Substitutions in an antibody Fv designed against a DUF721 domain-containing protein

The target was a DUF721 domain-containing protein from Marinilabiliaceae, or possibly one domain of it: MERKDAQHIKSIIKEYLSQNRDLDHKMLENRVVRSWEKVIGKTVARATTNIYVYQGTLYLSINSSVMRNELLMLKDKIMQALNEEVGHQIVTAIVIR

The starting Fv had the sequence: VH: EVQLQESGPSLVKPSQTLSLTCSVTGDSVTSNFWSWIRKFPGNKLEYMGYISSGGSTRYHPSLKSRISITRDTSKNQYYLQLNSVTTEDTATYYCARSPNDYWGQGTSVTVSS VL: DIVLTQSPATLSVTPGDSVSLSCRASQSVFNPLHWYQQKSHESPRLLIKYASTLESGIPSRFSGSGSGTDFTLSINSVETEDFGMYFCQQSFDRPLTFGGGTKLEIK

Modelled complex:
Amino acid sequence: MERKDAQHIKSIIKEYLSQNRDLDHKMLENRVVRSWEKVIGKTVARATTNIYVYQGTLYLSINSSVMRNELLMLKDKIMQALNEEVGHQIVTAIVIR
Amino acid sequence: EVQLQESGPSLVKPSQTLSLTCSVTGDSVTSNFWSWIRKFPGNKLEYMGYISSGGSTRYHPSLKSRISITRDTSKNQYYLQLNSVTTEDTATYYCARSPNDYWGQGTSVTVSS
Amino acid sequence: DIVLTQSPATLSVTPGDSVSLSCRASQSVFNPLHWYQQKSHESPRLLIKYASTLESGIPSRFSGSGSGTDFTLSINSVETEDFGMYFCQQSFDRPLTFGGGTKLEIK
């Protein structure tokens, strides 16, 4: 069981890391990718053949043309849901291929 | 081990500002979403808004003109400010960590003359 | 705003019964649909997150299913401690919204 002092130290370290934008940005990008299935569900995740974040853009490769068209109409909502899952405004654009 | 505790007045007069504090232990207010949710008489729940780990806020559109959620990282607290209250704001107010897996015990606020 | 409609409004059962509670969304919320229990004089308690993921510490008699617009919370063999209010909540679209609740009460 961690002591109260250890909990405060962990909190200070977390705050310090969030202030180091380059490291935190990479961590948050990875969390966005890991959150894809939670947000969009198993069916869409299984149709997702590639997913990554580059310079604030989430790139999605979807192997169903019907599903791609649906997701294209929902880009803003998907962005908001993913960013809120990770707690930061990381994704600023979505590209669906 | 994460704990949230609401504090603030239980009675507020109409047209005044409701100010509530959520004190957080066991986690940092900079590490997750931190939300305010209220429950009206009649068991209706309303998600009022949040502050993200990065400090961005989002508010329910019906409240946007009069709500503010802020935080103090040195005290590990976050705050609700609701301006120009009416009797329709009478509710139990909860603070919660997203995805709402930890809730405070709730604080009952009555808006009455 | 996405409206979540819960049915039935009240469900009267005997301990040991198995029950299903419905939550229907006015438009697709995909997977971020969460279920809460609230007993009298208590704070809400998260049961199920993301449609079907059981929250840590919640008994396995609770389960969630569905996606898109139709979601179900199932309780296998209701226990006396399960009576209370049940709410669904979506976190796909803004504003975040709750359902109106289902009251589970003893018959």

The site comprised two largely helical stretches of the target, R31 to V44 and E70 to E85, and the loop residues G87, H88 and Q89. Binder residues carry the prefix VH or VL, target residues carry none, and numbering is sequential along each chain. Structures and effects on binding alike came from computation, not experiment.

At the start, VH F33, VH Y50 and VH S53 covered the region from E84 to H88. VL F30 and VL F92 met the hydrophobic residues I40, L74 and I78, VL N31 and VL P32 lay beside V39, VL Y50 spanned K38 and E85, and VL D93 paired with K77. Each round modified the best design so far, termed the template, and was compared with it.

In round 1, predicted affinity after VL Y50N stood far below that of the template. This CDR-L2 tyrosine had rested against K38 and E85 and hydrogen-bonded to E85. Asparagine kept the hydrogen bond but lost the packing, which suggested that the broad surface of the ring supplied much of the position's value.

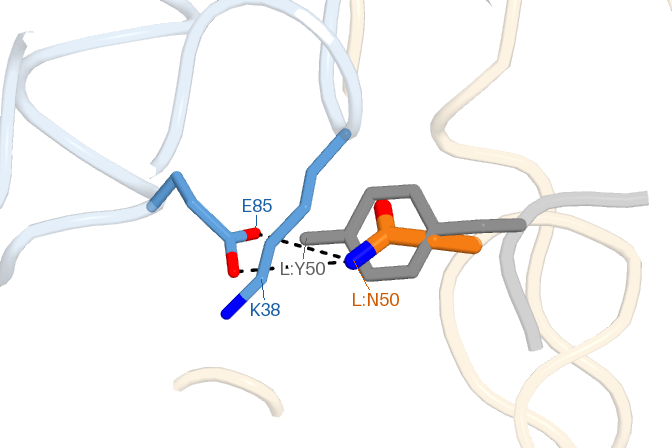
VL Y50N beside K38 and E85, with the old side chain in gray, the new one in orange and target residues in blue. Here and below, any dashes link polar atoms that lie close in one sampled model; only those that persist from model to model count as bonds in the text.

Under VL D93R, in round 2, computed affinity for the target went down sharply. The CDR-L3 aspartate had formed a salt bridge with K77, whereas the variant could not be placed reliably on the target. Reversing the charge probably turned attraction to that lysine into repulsion.

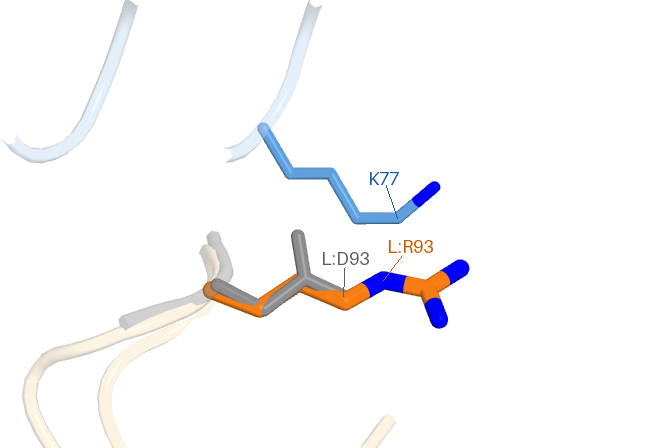
VL D93R shown with target residue K77.

With VL Y50H and VL F92S together, in round 3, the complex was predicted to form much less readily. VL Y50 had engaged K38 and E85, and VL F92, in CDR-L3, had leaned on K77 and I78. No dependable binding geometry emerged for the variant. Both substitutions reduced the nonpolar surface available for packing, but their shares of the loss could not be separated.

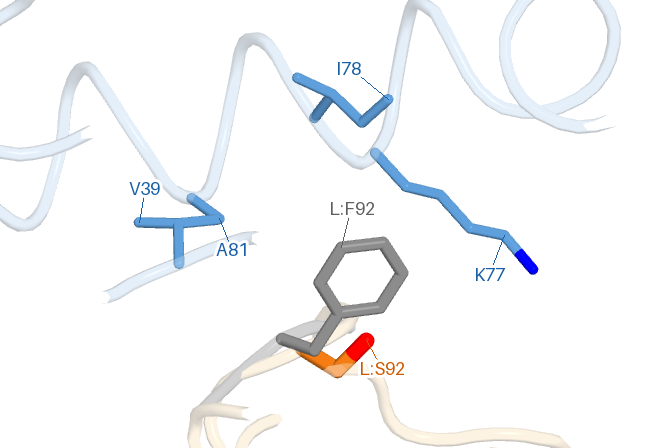
VL F92S near V39, K77, I78 and A81, with the variant superimposed on the earlier design's pose.

In round 4, modelled affinity after VH P99R stood above that of the template, and the variant became the new template. The CDR-H3 proline had made no persistent contact with the target. Arginine reached E85, lying against it and forming a salt bridge. It also approached the positive charge of R31, but the added contact apparently outweighed any repulsion.

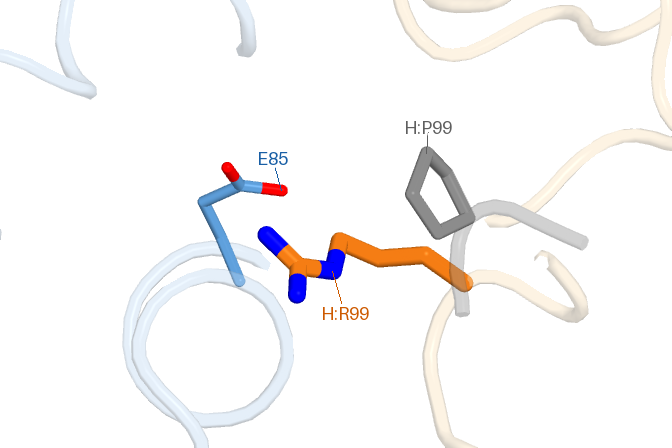
VH P99R shown with target residue E85.

Under VL F30G, in round 5, predicted affinity fell steeply. The CDR-L1 phenylalanine had nestled against I40 and L74, and without it the position of the Fv on the target was uncertain. Glycine has no side chain and presumably left this hydrophobic patch uncovered, perhaps loosening the loop as well.

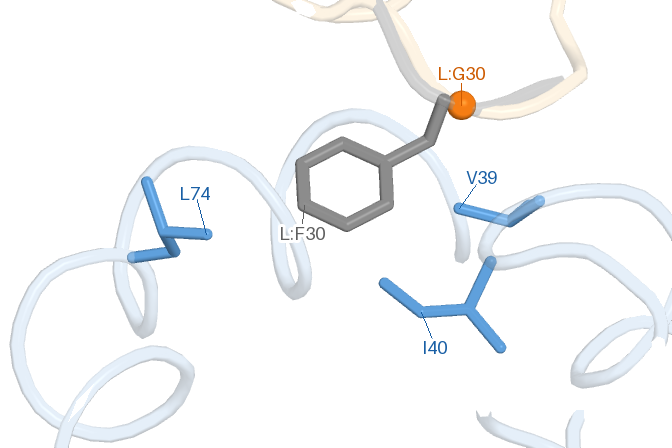
VL F30G near V39, I40 and L74, with the variant superimposed on the earlier design's pose.

When the binder received VH S53D and VL T53E in round 6, the complex was expected to form more readily, and both were carried forward. In CDR-H2, VH S53 had touched H88 and hydrogen-bonded to the G87 backbone. Aspartate stayed against H88 and hydrogen-bonded instead to that histidine and the Q89 backbone, while VH F33 gained contact with Q89. VL T53 had lacked a lasting partner, whereas glutamate formed a salt bridge with K38. Each carboxylate plausibly suited its surroundings, although neither substitution was tested alone.

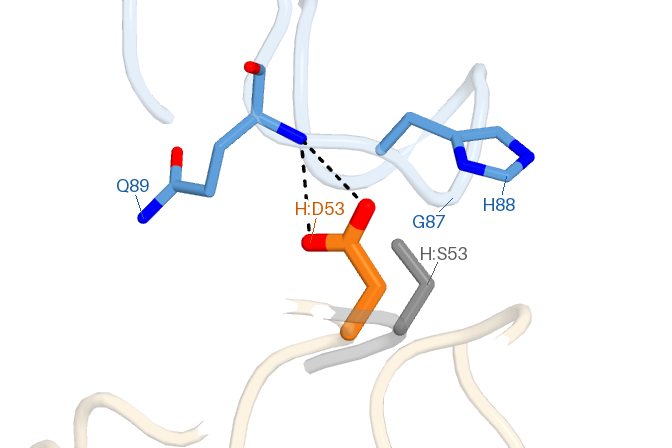
VH S53D beside G87, H88 and Q89.

In round 7, computed affinity after VH R99P and VL P32A stood about level with that of the template, which was retained. The restored VH proline gave up the salt bridge and only grazed E85, and the CDR-L1 alanine had less contact with V39 than VL P32 had made. Elsewhere, VH S98 gained a hydrogen bond to the E84 backbone, VL F30 reached V44, and VL N31 ceased to rest on K38. The substitutions could have been individually neutral or could have offset each other.

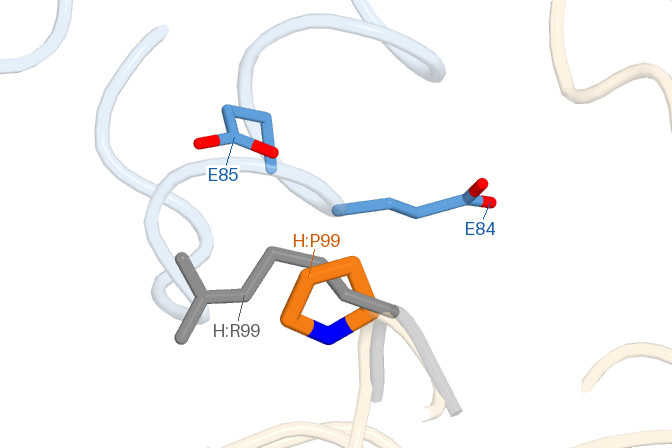
VH R99P beside E84 and E85.

Under VL P32A alone, in round 8, predicted affinity went up, and the substitution joined the template. The contacts did not explain the gain, since alanine merely brushed V39 and VL N31 again lost its packing against K38. Release of the backbone constraint imposed by proline may have helped. By comparison, the return to VH P99 appeared to have cancelled this benefit in round 7.

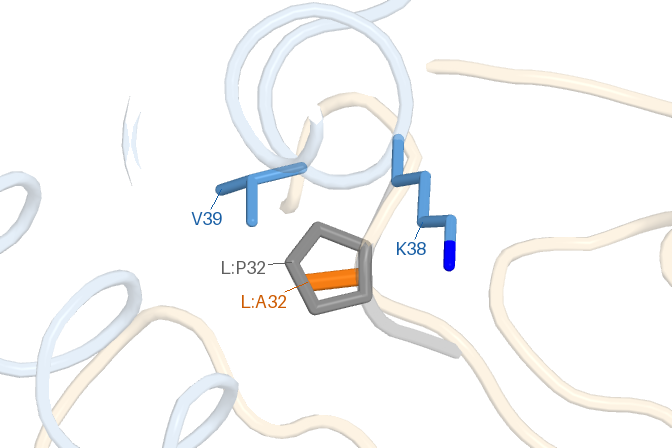
VL P32A beside K38 and V39.

With VL Y50W, in round 9, the complex was predicted to form less readily. Like the template's tyrosine, tryptophan lay against K38, V39 and E85 and hydrogen-bonded to E85, so the contacts offered no clear reason. The larger ring may have fitted the space less comfortably.

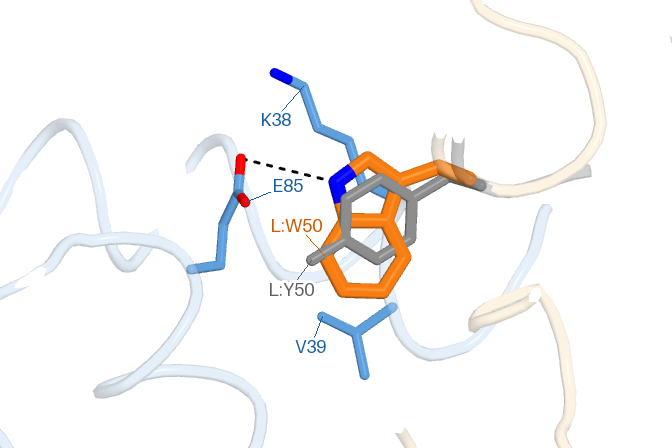
VL Y50W among K38, V39 and E85.

In round 10, modelled affinity after VH S52A and VH R99L roughly matched that of the template, and neither was adopted. Alanine preserved the CDR-H2 serine's contact with Q89. In this template, VH R99 lay along E84 and E85 and hydrogen-bonded to the E85 backbone, still near R31. Leucine kept only the packing against E85 but removed the neighbouring like charge. Reaching E85 may therefore have mattered more than carrying a charge, although the paired substitution left this uncertain.

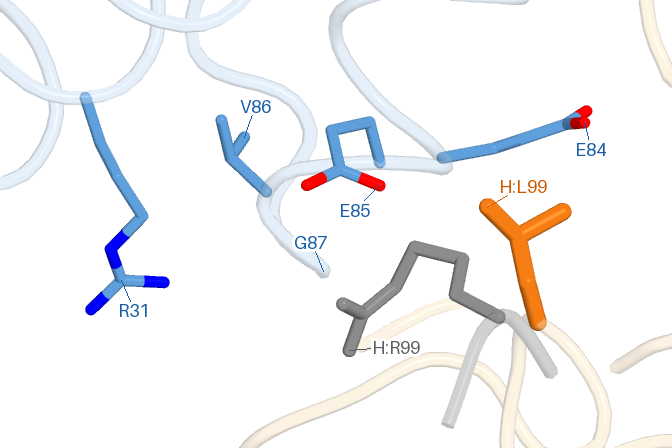
VH R99L shown with R31, E84, E85, V86 and G87.

Under VL N31G and VL Y50R, in round 11, computed affinity dropped substantially. Glycine retained the main-chain hydrogen bond that VL N31 had made with V39, but lost contact with G41. Arginine formed a salt bridge with E85, yet lacked the tyrosine's contact with V39 and brought a positive charge close to K38. The hydrogen bond from VH S56 to Q89 also disappeared. Repulsion, reduced packing and a more flexible loop could all have contributed.

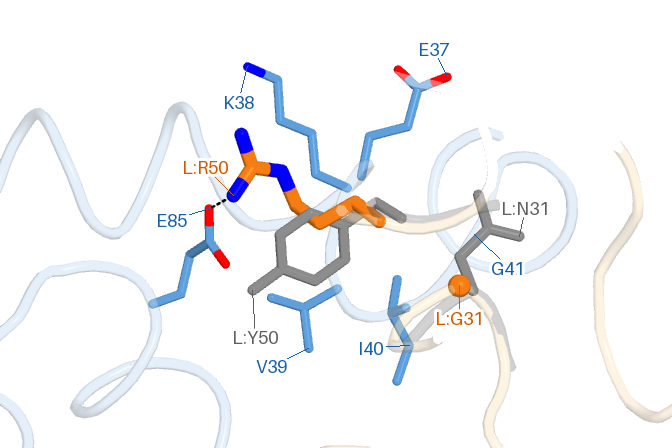
VL Y50R and VL N31G beside target residues E37 to G41 and E85.

When the binder underwent VH D53K in round 12, the complex was expected to form far less readily. Lysine still touched H88 but made none of the aspartate's hydrogen bonds to H88 and the Q89 backbone. VH F33 also lost contact with both residues, and VH S56 lost its bond to Q89. A short hydrogen-bond acceptor thus seemed to help hold this target loop against VH.

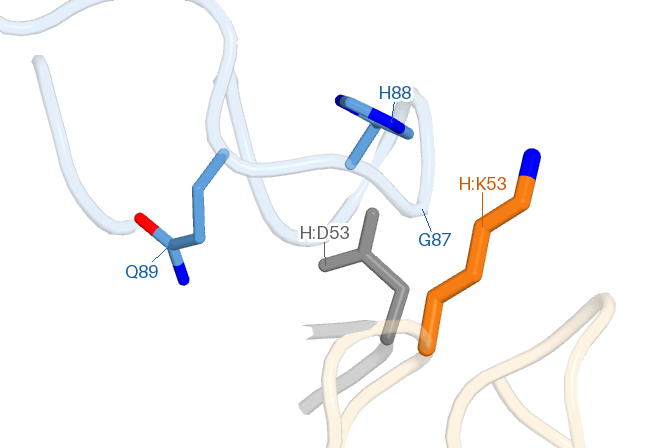
VH D53K beside G87, H88 and Q89.

In round 13, predicted affinity after VH S56Y and VL S91V stood far below that of the template. VH S56, in CDR-H2, had hydrogen-bonded to Q89, while VL S91, in CDR-L3, had lightly touched A81 and E84. The variant's placement was too uncertain to assign new contacts. Either larger side chain might have crowded the interface.

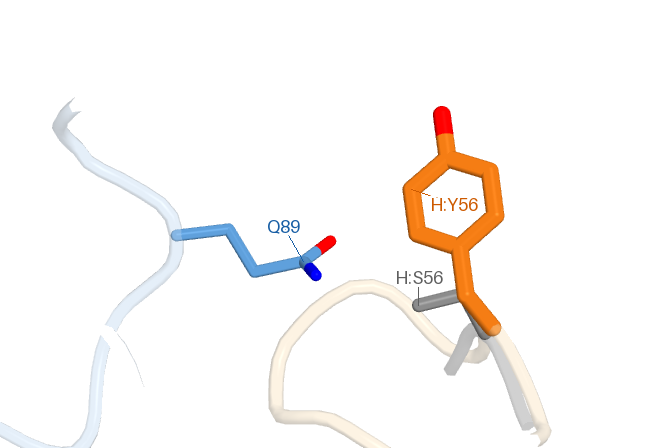
VH S56Y near Q89, with the variant superimposed on the earlier design's pose.

Under VL F30L, in round 14, modelled affinity went down. Phenylalanine had covered I40, V44 and L74, whereas leucine reached only I40. In addition, VL F92 lost contact with I78, and VL K49 came near the similarly charged K38. Together with the glycine result, this suggested that the patch called for size as well as hydrophobicity.

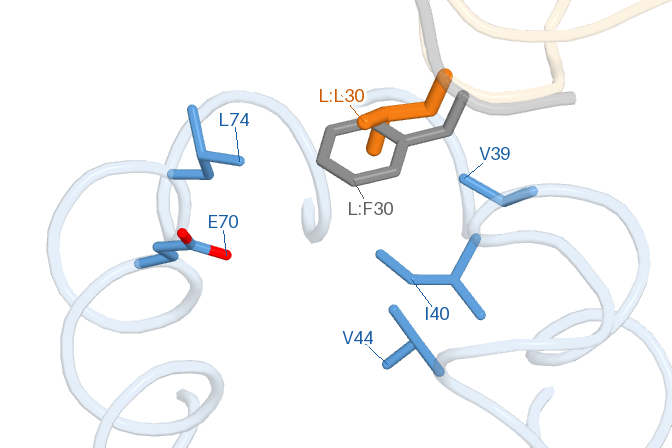
VL F30L among V39, I40, V44, E70 and L74.

With VH S52N, in round 15, the complex was predicted to form about as readily, and the template was kept. Serine had rested against Q89, which asparagine only skimmed, and the hydrogen bond from VH S56 to Q89 was lost. These particular contacts apparently contributed little.

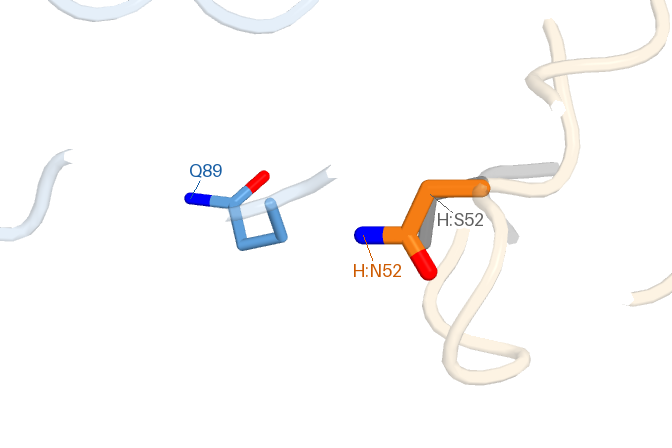
VH S52N shown with target residue Q89.

The best design was that of round 8, which carried VH S53D, VH P99R, VL P32A and VL T53E and was predicted to bind far better than the starting Fv: VH: EVQLQESGPSLVKPSQTLSLTCSVTGDSVTSNFWSWIRKFPGNKLEYMGYISDGGSTRYHPSLKSRISITRDTSKNQYYLQLNSVTTEDTATYYCARSRNDYWGQGTSVTVSS VL: DIVLTQSPATLSVTPGDSVSLSCRASQSVFNALHWYQQKSHESPRLLIKYASELESGIPSRFSGSGSGTDFTLSINSVETEDFGMYFCQQSFDRPLTFGGGTKLEIK

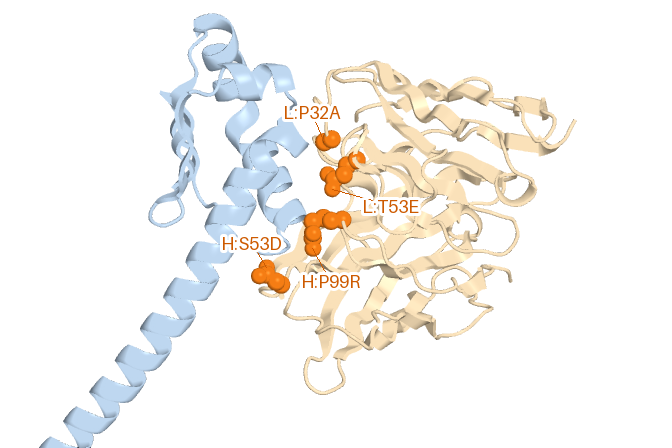
The final complex, with the target in pale blue, the binder in pale orange and side chains that differ from the start as orange spheres.

Overall, the predictions favored a binder that combined aromatic packing with complementary charges. Phenylalanine at VL 30 covered I40, V44 and L74, while VL F92, never varied alone, covered L74, K77 and I78. Tyrosine was the best residue tried at VL 50, where it lay against K38, V39 and E85. Acidic side chains were favored at VL 93, facing K77, and at VH 53, facing H88 and Q89, and probably at VL 53, facing K38. VH 99 benefited from a side chain that reached E85, either arginine or possibly leucine, and VL 32 did better with alanine than with proline. VH F33, VH Y50, VH R58 and VL R94 completed the interface from Q80 to Q89 but were not varied, and VH 52 tolerated modest changes.

The predictions disfavored smaller residues at VL 30, asparagine or tryptophan at VL 50, and positive charges at VL 93 or VH 53. On the weaker evidence of paired substitutions, they also argued against arginine at VL 50 combined with glycine at VL 31, and against enlarging the serines at VH 56 and VL 91 together.